User: The target is the putative DNA binding 3-demethylubiquinone-9 3-methyltransferase domain protein from Staphylococcaceae.

Target sequence: MDFQVSPYFLITENADGLKRLYEELFGAKTLYIQRIKDRPTDKQLNIDEKDLSKIDQCVLQFGDIKIMIADDTEGLPITQGNNVSLCITFDHVEETKSVYNQLIDKGSEVLKAFSPEFYTEGYGYVKDPYGISLHLFTKRKD

Starting minibinder: GVRILSAEVKPDPDDPDLGFVYAFVELPDDENDFLFNFSADKNLKTGKISAKGEFENPDDLERVKKALEKYLQ

Computed backbone of the complex, before any changes:
């Protein structure tokens, strides 16, 4: 049985901001994007001009995986939990610390402050401004 | 290559020349091929697909349109 797994992030607002944040900090790359303005003609009637750029579907290459990002265009209730997260491992502690600090500068909540641990030269744990929890690890040396 | 996994056409009840296409598409990528929903207008008399989604490689829009036109013949 073959299958692929892609995390899907439904964002209350400003999924475009999350996309740009990950492009800037992690070198993520947009593979495909469809916005409200790109919908078939019958699905564009009576849409406010300010909403035309909202993301219906974005496929983002994020390290070795693909993630999906979308705005909540249906207005469904969204609850941000703390029991699901991404674990991101960098080769060098300087990279981990730099990304951690930039995430904080851009409004992330500190869940665990960046520090060395017995199993890594540097670790931090944050919730980014869009509600995604991120463990930031440094690769263990052999 | 482009692979159309499924596609459905919904005719416009008010315009006999217009249909709305909803497709599930697979595109190649260096790491893994990826799957996405693709939607477009179709001219029901000519079979031509009109779409506006954006791809990393801009040539992929035309490739997906051509594959979808062939699939729906």
């Amino acid at each position: 049985m073959d299958f692929q797994v892609s995390p899907y992030f439904l964002i209350t607002e400003n999924a475009d901001g999350l996309k740009r944040l990950y492009e800037e900090l992690f070198g993520a790359k947009t593979l495909y994007i469809q916005r409200i303005k790109d919908r078939p003609t019958d699905k564009q009637l009576n849409i406010d001009e300010k909403d035309l750029s909202k993301i219906d579907q974005c496929v983002l290459q994020f390290g070795d995986i693909k993630i999906m990002i979308a705005d909540d265009t249906e207005g469904l209730p969204i609850t941000q939990g703390n029991n699901v997260s991404l674990c991101i491992t960098f080769d060098h502690v300087e990279e981990t610390k730099s990304v951690y600090n930039q995430l904080i500068d851009k409004g992330s909540e500190v869940l665990k402050a960046f520090s060395p641990e017995f199993y890594t030269e540097g670790y931090g744990y944050v919730k980014d401004p869009y509600g995604i929890s991120l463990h930031l690890f440094t690769k263990r040396k052999d | 290559g482009v692979r159309i996994l499924s596609a459905e056409v919904k005719p416009d009840p008010d315009d006999p020349d217009l249909g709305f296409v909803y497709a599930f598409v697979e595109l190649p990528d260096d790491e893994n091929d990826f799957l996405f929903n693709f939607s477009a207008d179709k001219n029901l008399k000519t079979g031509k697909i009109s779409a506006k989604g954006e791809f990393e490689n801009p040539d992929d829009l035309e490739r997906v349109k051509k594959a979808l036109e062939k699939y729906l013949q």

Every structure and binding verdict here comes from prediction, not measurement.

The first variant carries F20H and A40W. The binder's Phe20 rests against target Pro40 and Asp42, while its Ala40 only grazes that proline. I need a binder at least as good as the starting one. Does this clear the bar?

Reply: No, it is predicted to fall far short. No reliable bound arrangement emerges, so there are no new contacts to interpret. Tryptophan may be too bulky for the alanine's place, but either mutation could be responsible. The starting design remains the parent sequence, the one each variant is built on.

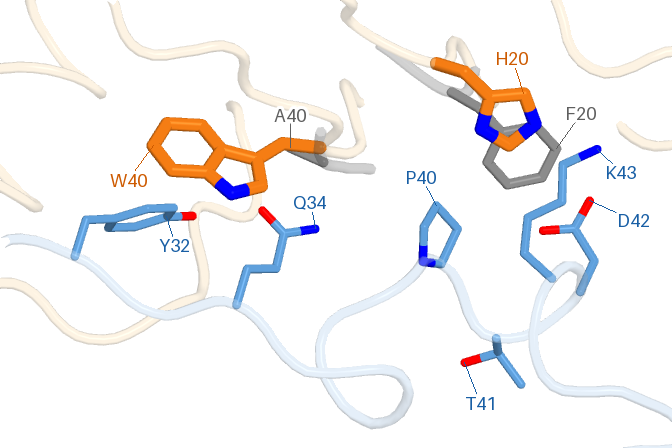
F20H and A40W near target Pro40 and Asp42, with old side chains gray, new ones orange and target residues blue. The close-ups each come from a single predicted structure, whose polar contacts are dashed; the text follows the consensus of the predictions, so the two can differ.

User: Next are F36W and E54M. Binder Phe36 lies against target Tyr32, and Glu54 makes a backbone-to-backbone hydrogen bond with target Ile33. Does this variant bind more tightly or more loosely than the parent sequence?

Reply: More loosely, by prediction, so it is dropped. Trp36 reaches target Leu31, Tyr32, Val59 and Lys66, and Met54 adds packing on target Tyr32, Gln34 and Asp38. However, target Lys66 loses its salt bridge to binder Asp29 and its hydrogen bond to binder Asn32, which may outweigh the extra packing.

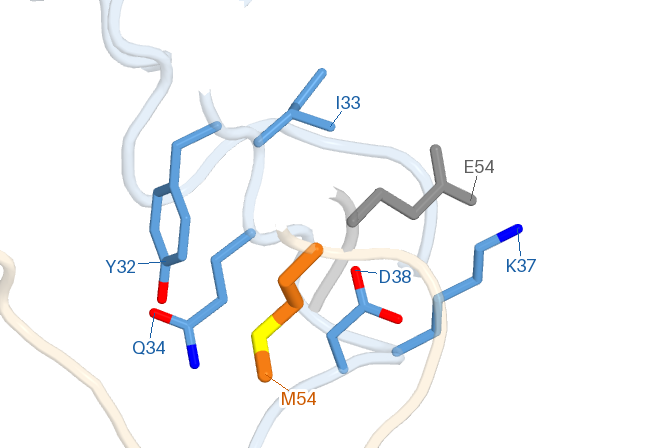
E54M beside target Tyr32, Ile33, Gln34 and Asp38.

User: F20Y and E54W replace the phenylalanine on target Pro40 and Asp42 and the glutamate paired with target Ile33. What is the expected effect?

Reply: They are expected to enhance binding. Tyr20 adds contact with target Thr41, while Trp54 keeps the backbone bond and lies along the target strand from Thr30 to Ile33. Binder Tyr22 also meets target Pro40, and binder Asn37 gains a backbone hydrogen bond to target Tyr32. Covering the strand with a broad ring plausibly helps. Both mutations enter the parent sequence.

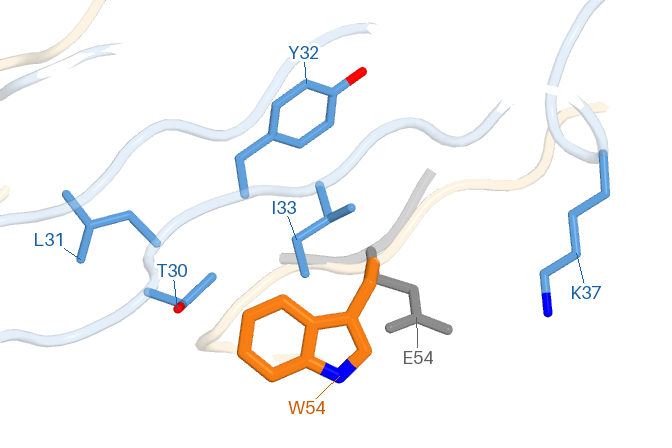
E54W beside target Thr30, Leu31, Tyr32 and Ile33.

User: Binder Phe36 touches target Tyr32, and binder Lys52 leans on target Asp38. Any binding benefit from F36I with K52S?

Reply: Yes, a predicted benefit, and both are carried forward. Ile36 still touches target Tyr32, and Ser52 hydrogen-bonds to target Asp38. Binder Glu31 trades packing for a hydrogen bond with target Gln61, though Tyr20 loses target Thr41 and Tyr22 loses a bond to target Asp42. The smaller side chains may fit more easily, but their contributions cannot be separated.

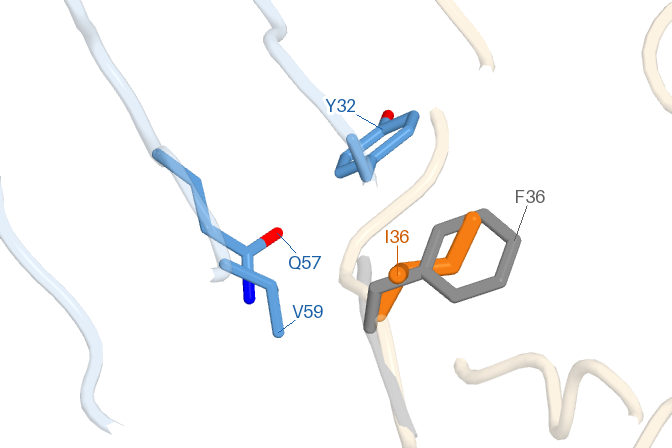
F36I near target Tyr32, Gln57 and Val59.

User: Binder Ser39 hydrogen-bonds to target Gln34 and sits on target Pro40, which Ala40 just brushes. Is the S39D and A40I variant at least as good as the parent sequence?

Reply: No, its predicted binding is far weaker. Asp39 keeps the proline contact but loses the bond to target Gln34, and Ile40 still hardly reaches the target. The lost bond, the added charge or the extra bulk could each contribute. Neither mutation is kept.

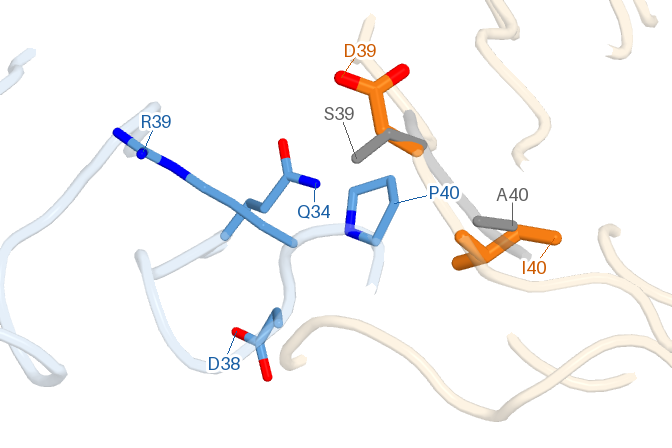
S39D and A40I near target Gln34 and Pro40.

User: I36F and W54E restore two starting residues. Ile36 contacts target Tyr32, and Trp54 covers target Thr30 through Ile33. Tighter or looser?

Reply: Looser, in the model, so the parent sequence stands. Glu54 holds on to target Ile33 and forms a salt bridge with target Arg35, but leaves the rest of the strand. Phe36 still meets target Tyr32, while binder Glu31 loses its bond to target Gln61. The cost may come from reduced strand coverage, the larger residue at 36, or both.

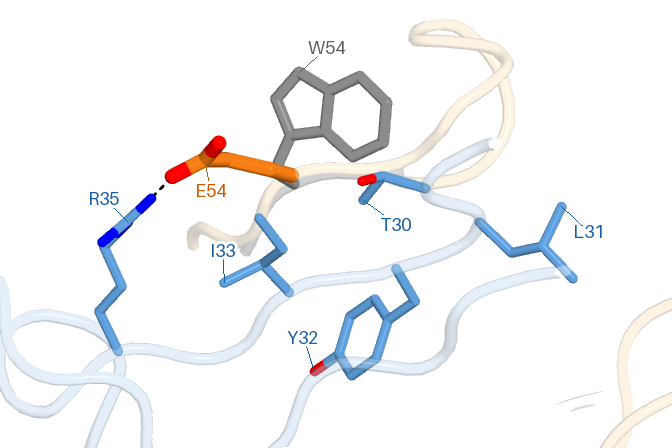
W54E with target Thr30 through Ile33 and Arg35.

User: What effect is expected from A40L and E56L? Ala40 skims target Pro40. Glu56 contacts target Lys29 and Leu31, with a salt bridge to the first and a backbone bond to the second.

Reply: They are expected to diminish binding and are set aside. Leu56 retains the packing and backbone bond but cannot form the salt bridge. Leu40 adds no real contact, and binder Ser39 loses its bond to target Gln34. That bond also disappears in the variant with Ile40, so bulk here may disturb the neighboring position.

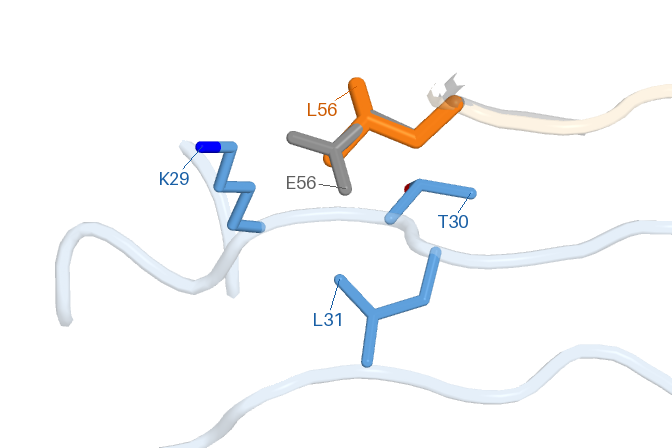
E56L beside target Lys29, Thr30 and Leu31.

User: Binder Asn37 has backbone hydrogen bonds to target Tyr32 and Gln57, and Trp54 spans target Thr30 through Ile33. Any benefit from N37F with W54E?

Reply: No benefit and no harm are predicted, so the parent sequence is unchanged. Phe37 keeps only the bond to target Gln57, and Glu54 again exchanges broad packing for a salt bridge with target Arg35. Tryptophan thus appears replaceable here, perhaps because the charge pair compensates.

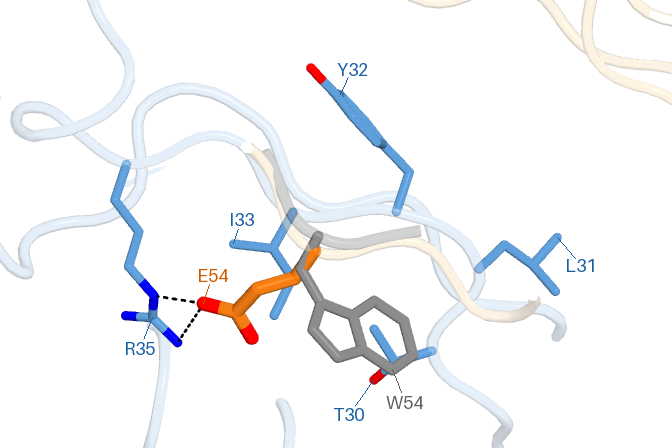
W54E near target Tyr32, Ile33 and Arg35.

User: N37L and E56L alter the asparagine bonded to target Tyr32 and Gln57 and the glutamate on target Lys29 and Leu31. Does this variant meet the parent sequence's standard?

Reply: Yes, it is predicted to match it, though it does not replace it. Leu37 keeps only the bond to target Gln57, Leu56 loses just the salt bridge, and binder Phe34 gains contact with target Tyr32. The bridge to target Lys29 looks dispensable, which casts suspicion on A40L in the earlier pairing.

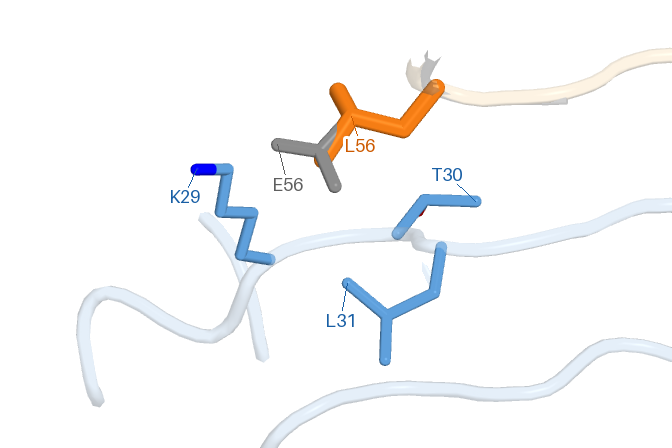
E56L with target Lys29 through Leu31.

User: Binder Phe34 nestles against target Leu31, Val59 and Lys66, while Phe38 lightly touches target Tyr32. Do F34Q and F38R tighten or loosen binding?

Reply: They loosen it greatly, by prediction, and are discarded. The binder cannot be placed with confidence. Making two aromatic residues polar may remove a hydrophobic anchor or destabilize the binder's own strand.

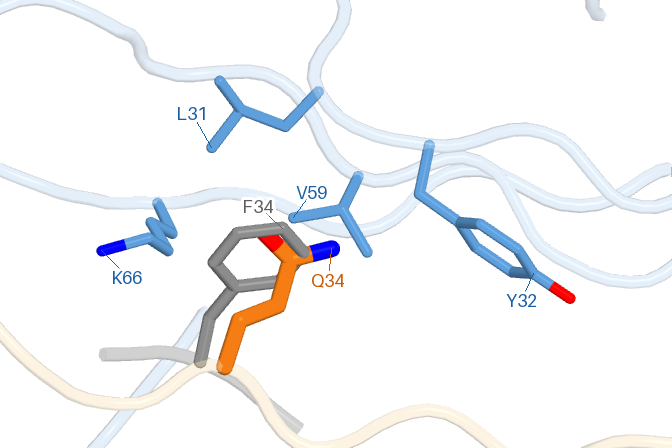
F34Q near target Leu31, Val59 and Lys66.

User: Binder Tyr20 rests on target Pro40 and Asp42, and Trp54 on target Thr30 through Ile33. What should I expect from Y20E with W54Y?

Reply: Enhanced binding is expected, and both join the parent sequence. Glu20 keeps contact with target Pro40 and forms a salt bridge with target Lys43, while Tyr54 preserves the tryptophan's contacts. Binder Asp12 and Pro13 now touch target Asp42. The new charge pair may help, even though binder Glu20 and Asp14 sit near that negatively charged aspartate.

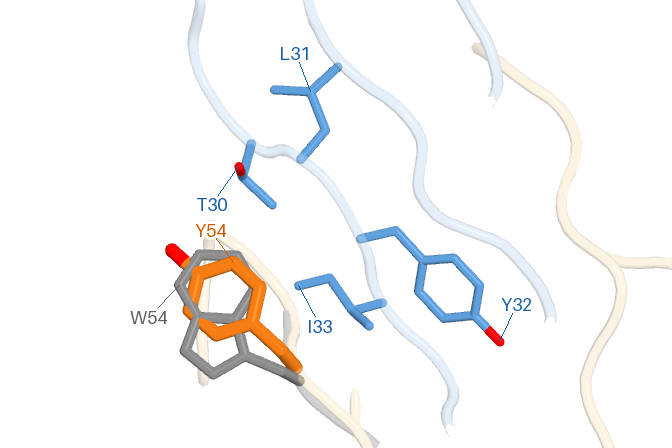
W54Y beside target Thr30 through Ile33.

User: Any gain from G53Q and Y54E? Gly53 has only glancing contact with target Ile33, Gln34 and Asp38, and Tyr54 covers target Thr30 through Ile33.

Reply: Neither gain nor harm is predicted, and the parent sequence stays. Glu54 retains only target Ile33, but Gln53 lies against target Tyr32, Gln34 and Asp38 and hydrogen-bonds to that Gln34. These additions may offset the missing ring.

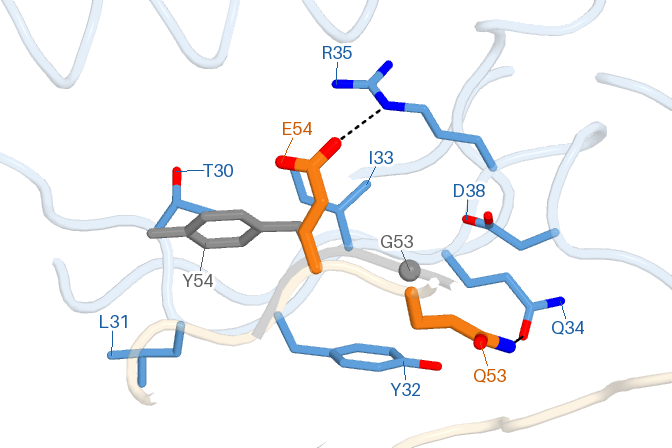
G53Q and Y54E near target Tyr32, Ile33, Gln34 and Asp38.

User: F34R and N37L change the ring on target Leu31, Val59 and Lys66 and the asparagine bonded to target Tyr32 and Gln57. Does this variant at least equal the parent sequence?

Reply: No, it falls short in the prediction and is not kept. Leu37 preserves both backbone bonds, but Arg34 loses target Val59, and binder Asn32 loses target Gln4 and Lys66. Since N37L is tolerated in another pairing, arginine is the likelier cause, bringing positive charge to a hydrophobic patch beside a lysine.

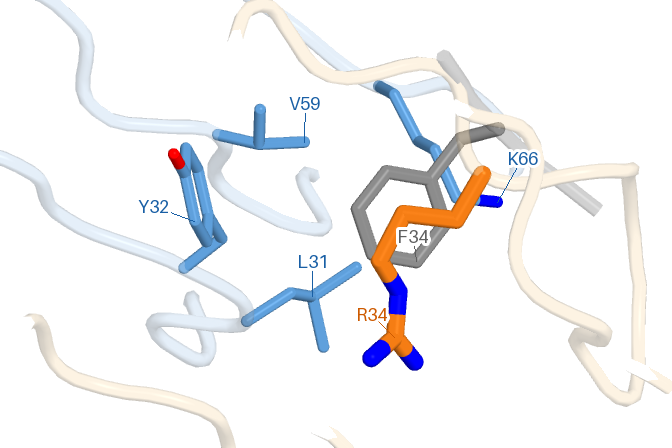
F34R with target Leu31, Tyr32, Val59 and Lys66.

User: Binder Glu31 hydrogen-bonds to target Gln61. Ser39 has a backbone bond to target Gln34 and touches target Pro40. Is binding tighter or looser with E31D and S39Q?

Reply: Neither; modelled binding is about the same, so the parent sequence holds. The shorter Asp31 scarcely reaches target Gln61. Gln39 loses the backbone bond but contacts target Gln34, Arg39 and Pro40, and binder Gly53 gains a backbone bond to target Asp38. The gains and losses may cancel.

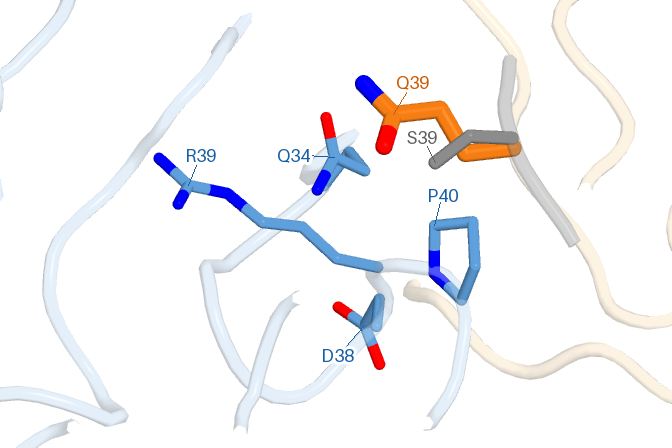
S39Q near target Gln34, Arg39 and Pro40.

User: Binder Tyr22 sits against target Pro40, and Phe55 against target Tyr32. What is the expected effect of Y22D with F55R?

Reply: They are expected to diminish binding sharply and are rejected. Neither new residue keeps a stable target contact. Binder Tyr54 also loses target Leu31, and Glu56 loses its backbone bond to that leucine and its packing against target Lys29. One or both rings probably help seat this stretch of the binder.

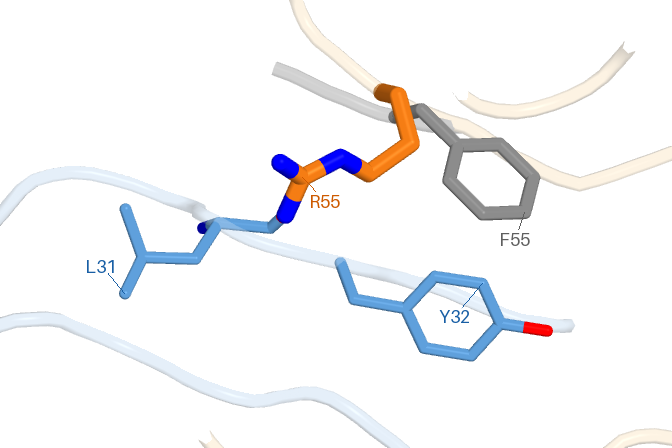
F55R beside target Leu31 and Tyr32.

User: Binder Asn32 touches target Gln4 and has a backbone bond to target Lys66, while Phe38 grazes target Tyr32 and Gln34. Any benefit from N32H and F38H?

Reply: None. The pair is a large predicted liability, yields no dependable complex and is dropped. Both variants replacing Phe38 fare this way, which its faint target contacts do not explain. It may support the binder's fold, although each variant carries a second mutation.

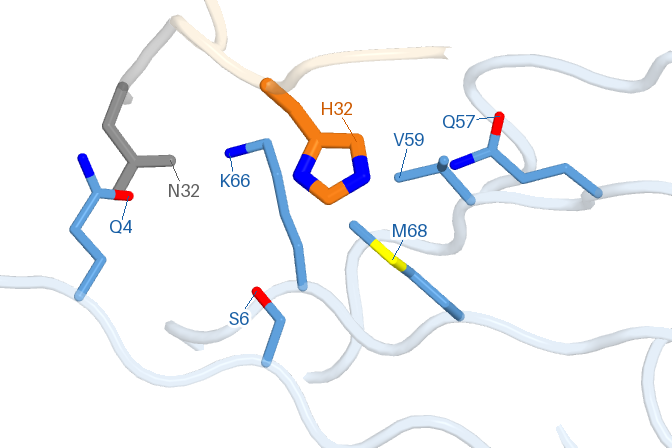
N32H near target Gln4 and Lys66, with the variant overlaid on the parent sequence's pose.

User: S39Q and Y54F replace the serine at target Gln34 and Pro40 and the tyrosine along target Thr30 through Ile33. Does this variant clear the parent sequence's bar?

Reply: Yes, it matches it in predicted binding, without displacing it. Gln39 again contacts target Gln34, Arg39 and Pro40, and Phe54 reproduces the tyrosine's contacts. This suggests that the hydroxyl at 54 contributes little.

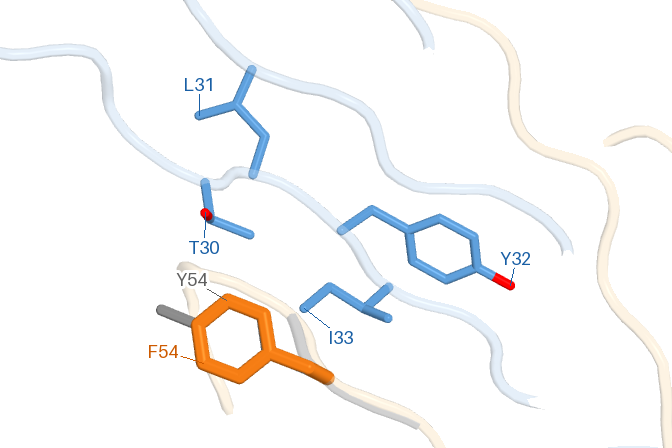
Y54F beside target Thr30 through Ile33.

User: Binder Gly53 brushes target Ile33, Gln34 and Asp38, and Tyr54 follows target Thr30 through Ile33. Does G53I with Y54E bind more tightly or more loosely?

Reply: Far more loosely, by prediction, with no trustworthy bound structure, so neither is kept. Because Y54E is tolerated alongside Gln53, isoleucine is the likely difficulty. Its branching close to the backbone may strain the loop, and its side chain cannot supply glutamine's hydrogen bond.

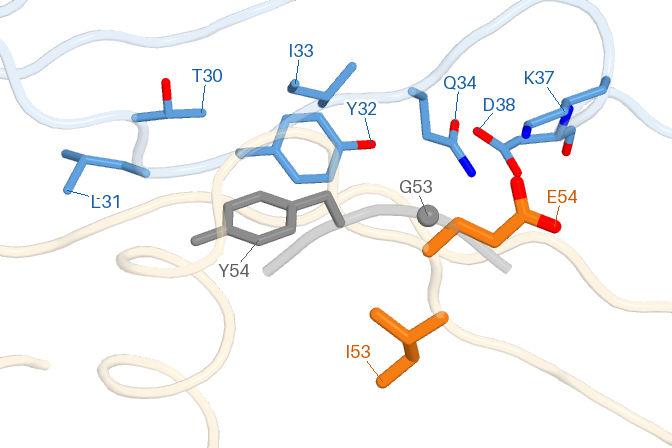
G53I and Y54E near target Tyr32, Ile33, Gln34 and Asp38, with the variant overlaid on the parent sequence's pose.

User: Binder Asn32 contacts target Gln4 and Lys66, and Ser52 hydrogen-bonds to target Gln34 and Asp38. What is expected from N32S and S52V?

Reply: Diminished binding is expected, so the parent sequence remains. Ser32 keeps the backbone bond to target Lys66 and adds another hydrogen bond there, but loses target Gln4. Val52 touches target Asp38 yet makes neither of the serine's bonds. A nonpolar group probably suits that carboxylate poorly, though N32S may share the blame.

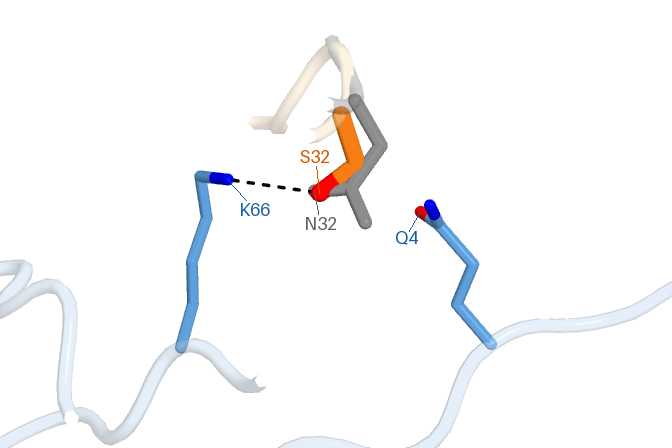
N32S beside target Gln4 and Lys66.

User: Which design is best overall?

Reply: The one carrying F20E, F36I, K52S and E54Y relative to the start. Its predicted binding is far better than the starting design's, and its interface is modelled with confidence.

Final sequence: GVRILSAEVKPDPDDPDLGEVYAFVELPDDENDFLINFSADKNLKTGKISASGYFENPDDLERVKKALEKYLQ

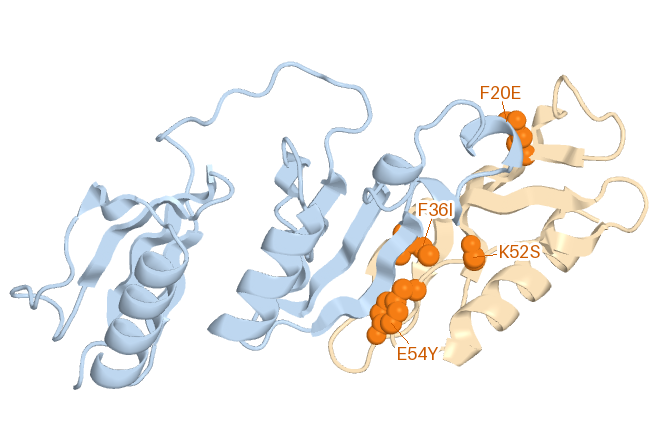
The final complex, with the target pale blue, the binder pale orange and side chains that differ from the start as orange spheres.

User: What does this target want from a binder?

Reply: The mutations come in pairs, so preferences at single positions are inferences. The predictions favor hydrophobic cover over target Leu31, Tyr32 and Val59, supplied by binder Phe34, Ile36 and Phe55. Backbone bonds from binder positions 54 and 56 to target Ile33 and Leu31 align that patch. An aromatic ring suits 54, although glutamate is tolerated in some pairings.

Around this center, the predictions favor matched polar partners: binder Ser52 with target Asp38, binder Glu20 with target Lys43, and binder Asp29 and Asn32 with target Lys66. Binder Tyr22 and a neutral serine or glutamine at 39 rest on target Pro40, while binder Asp41, never varied, hydrogen-bonds to target Thr41. Binder positions 31, 37 and 56 appear more forgiving.

On the binder, the predictions argue against bulk at 40, tryptophan at 36, isoleucine at 53, valine at 52, aspartate at 39, and polar or charged replacements for the rings at 22, 34, 38 and 55.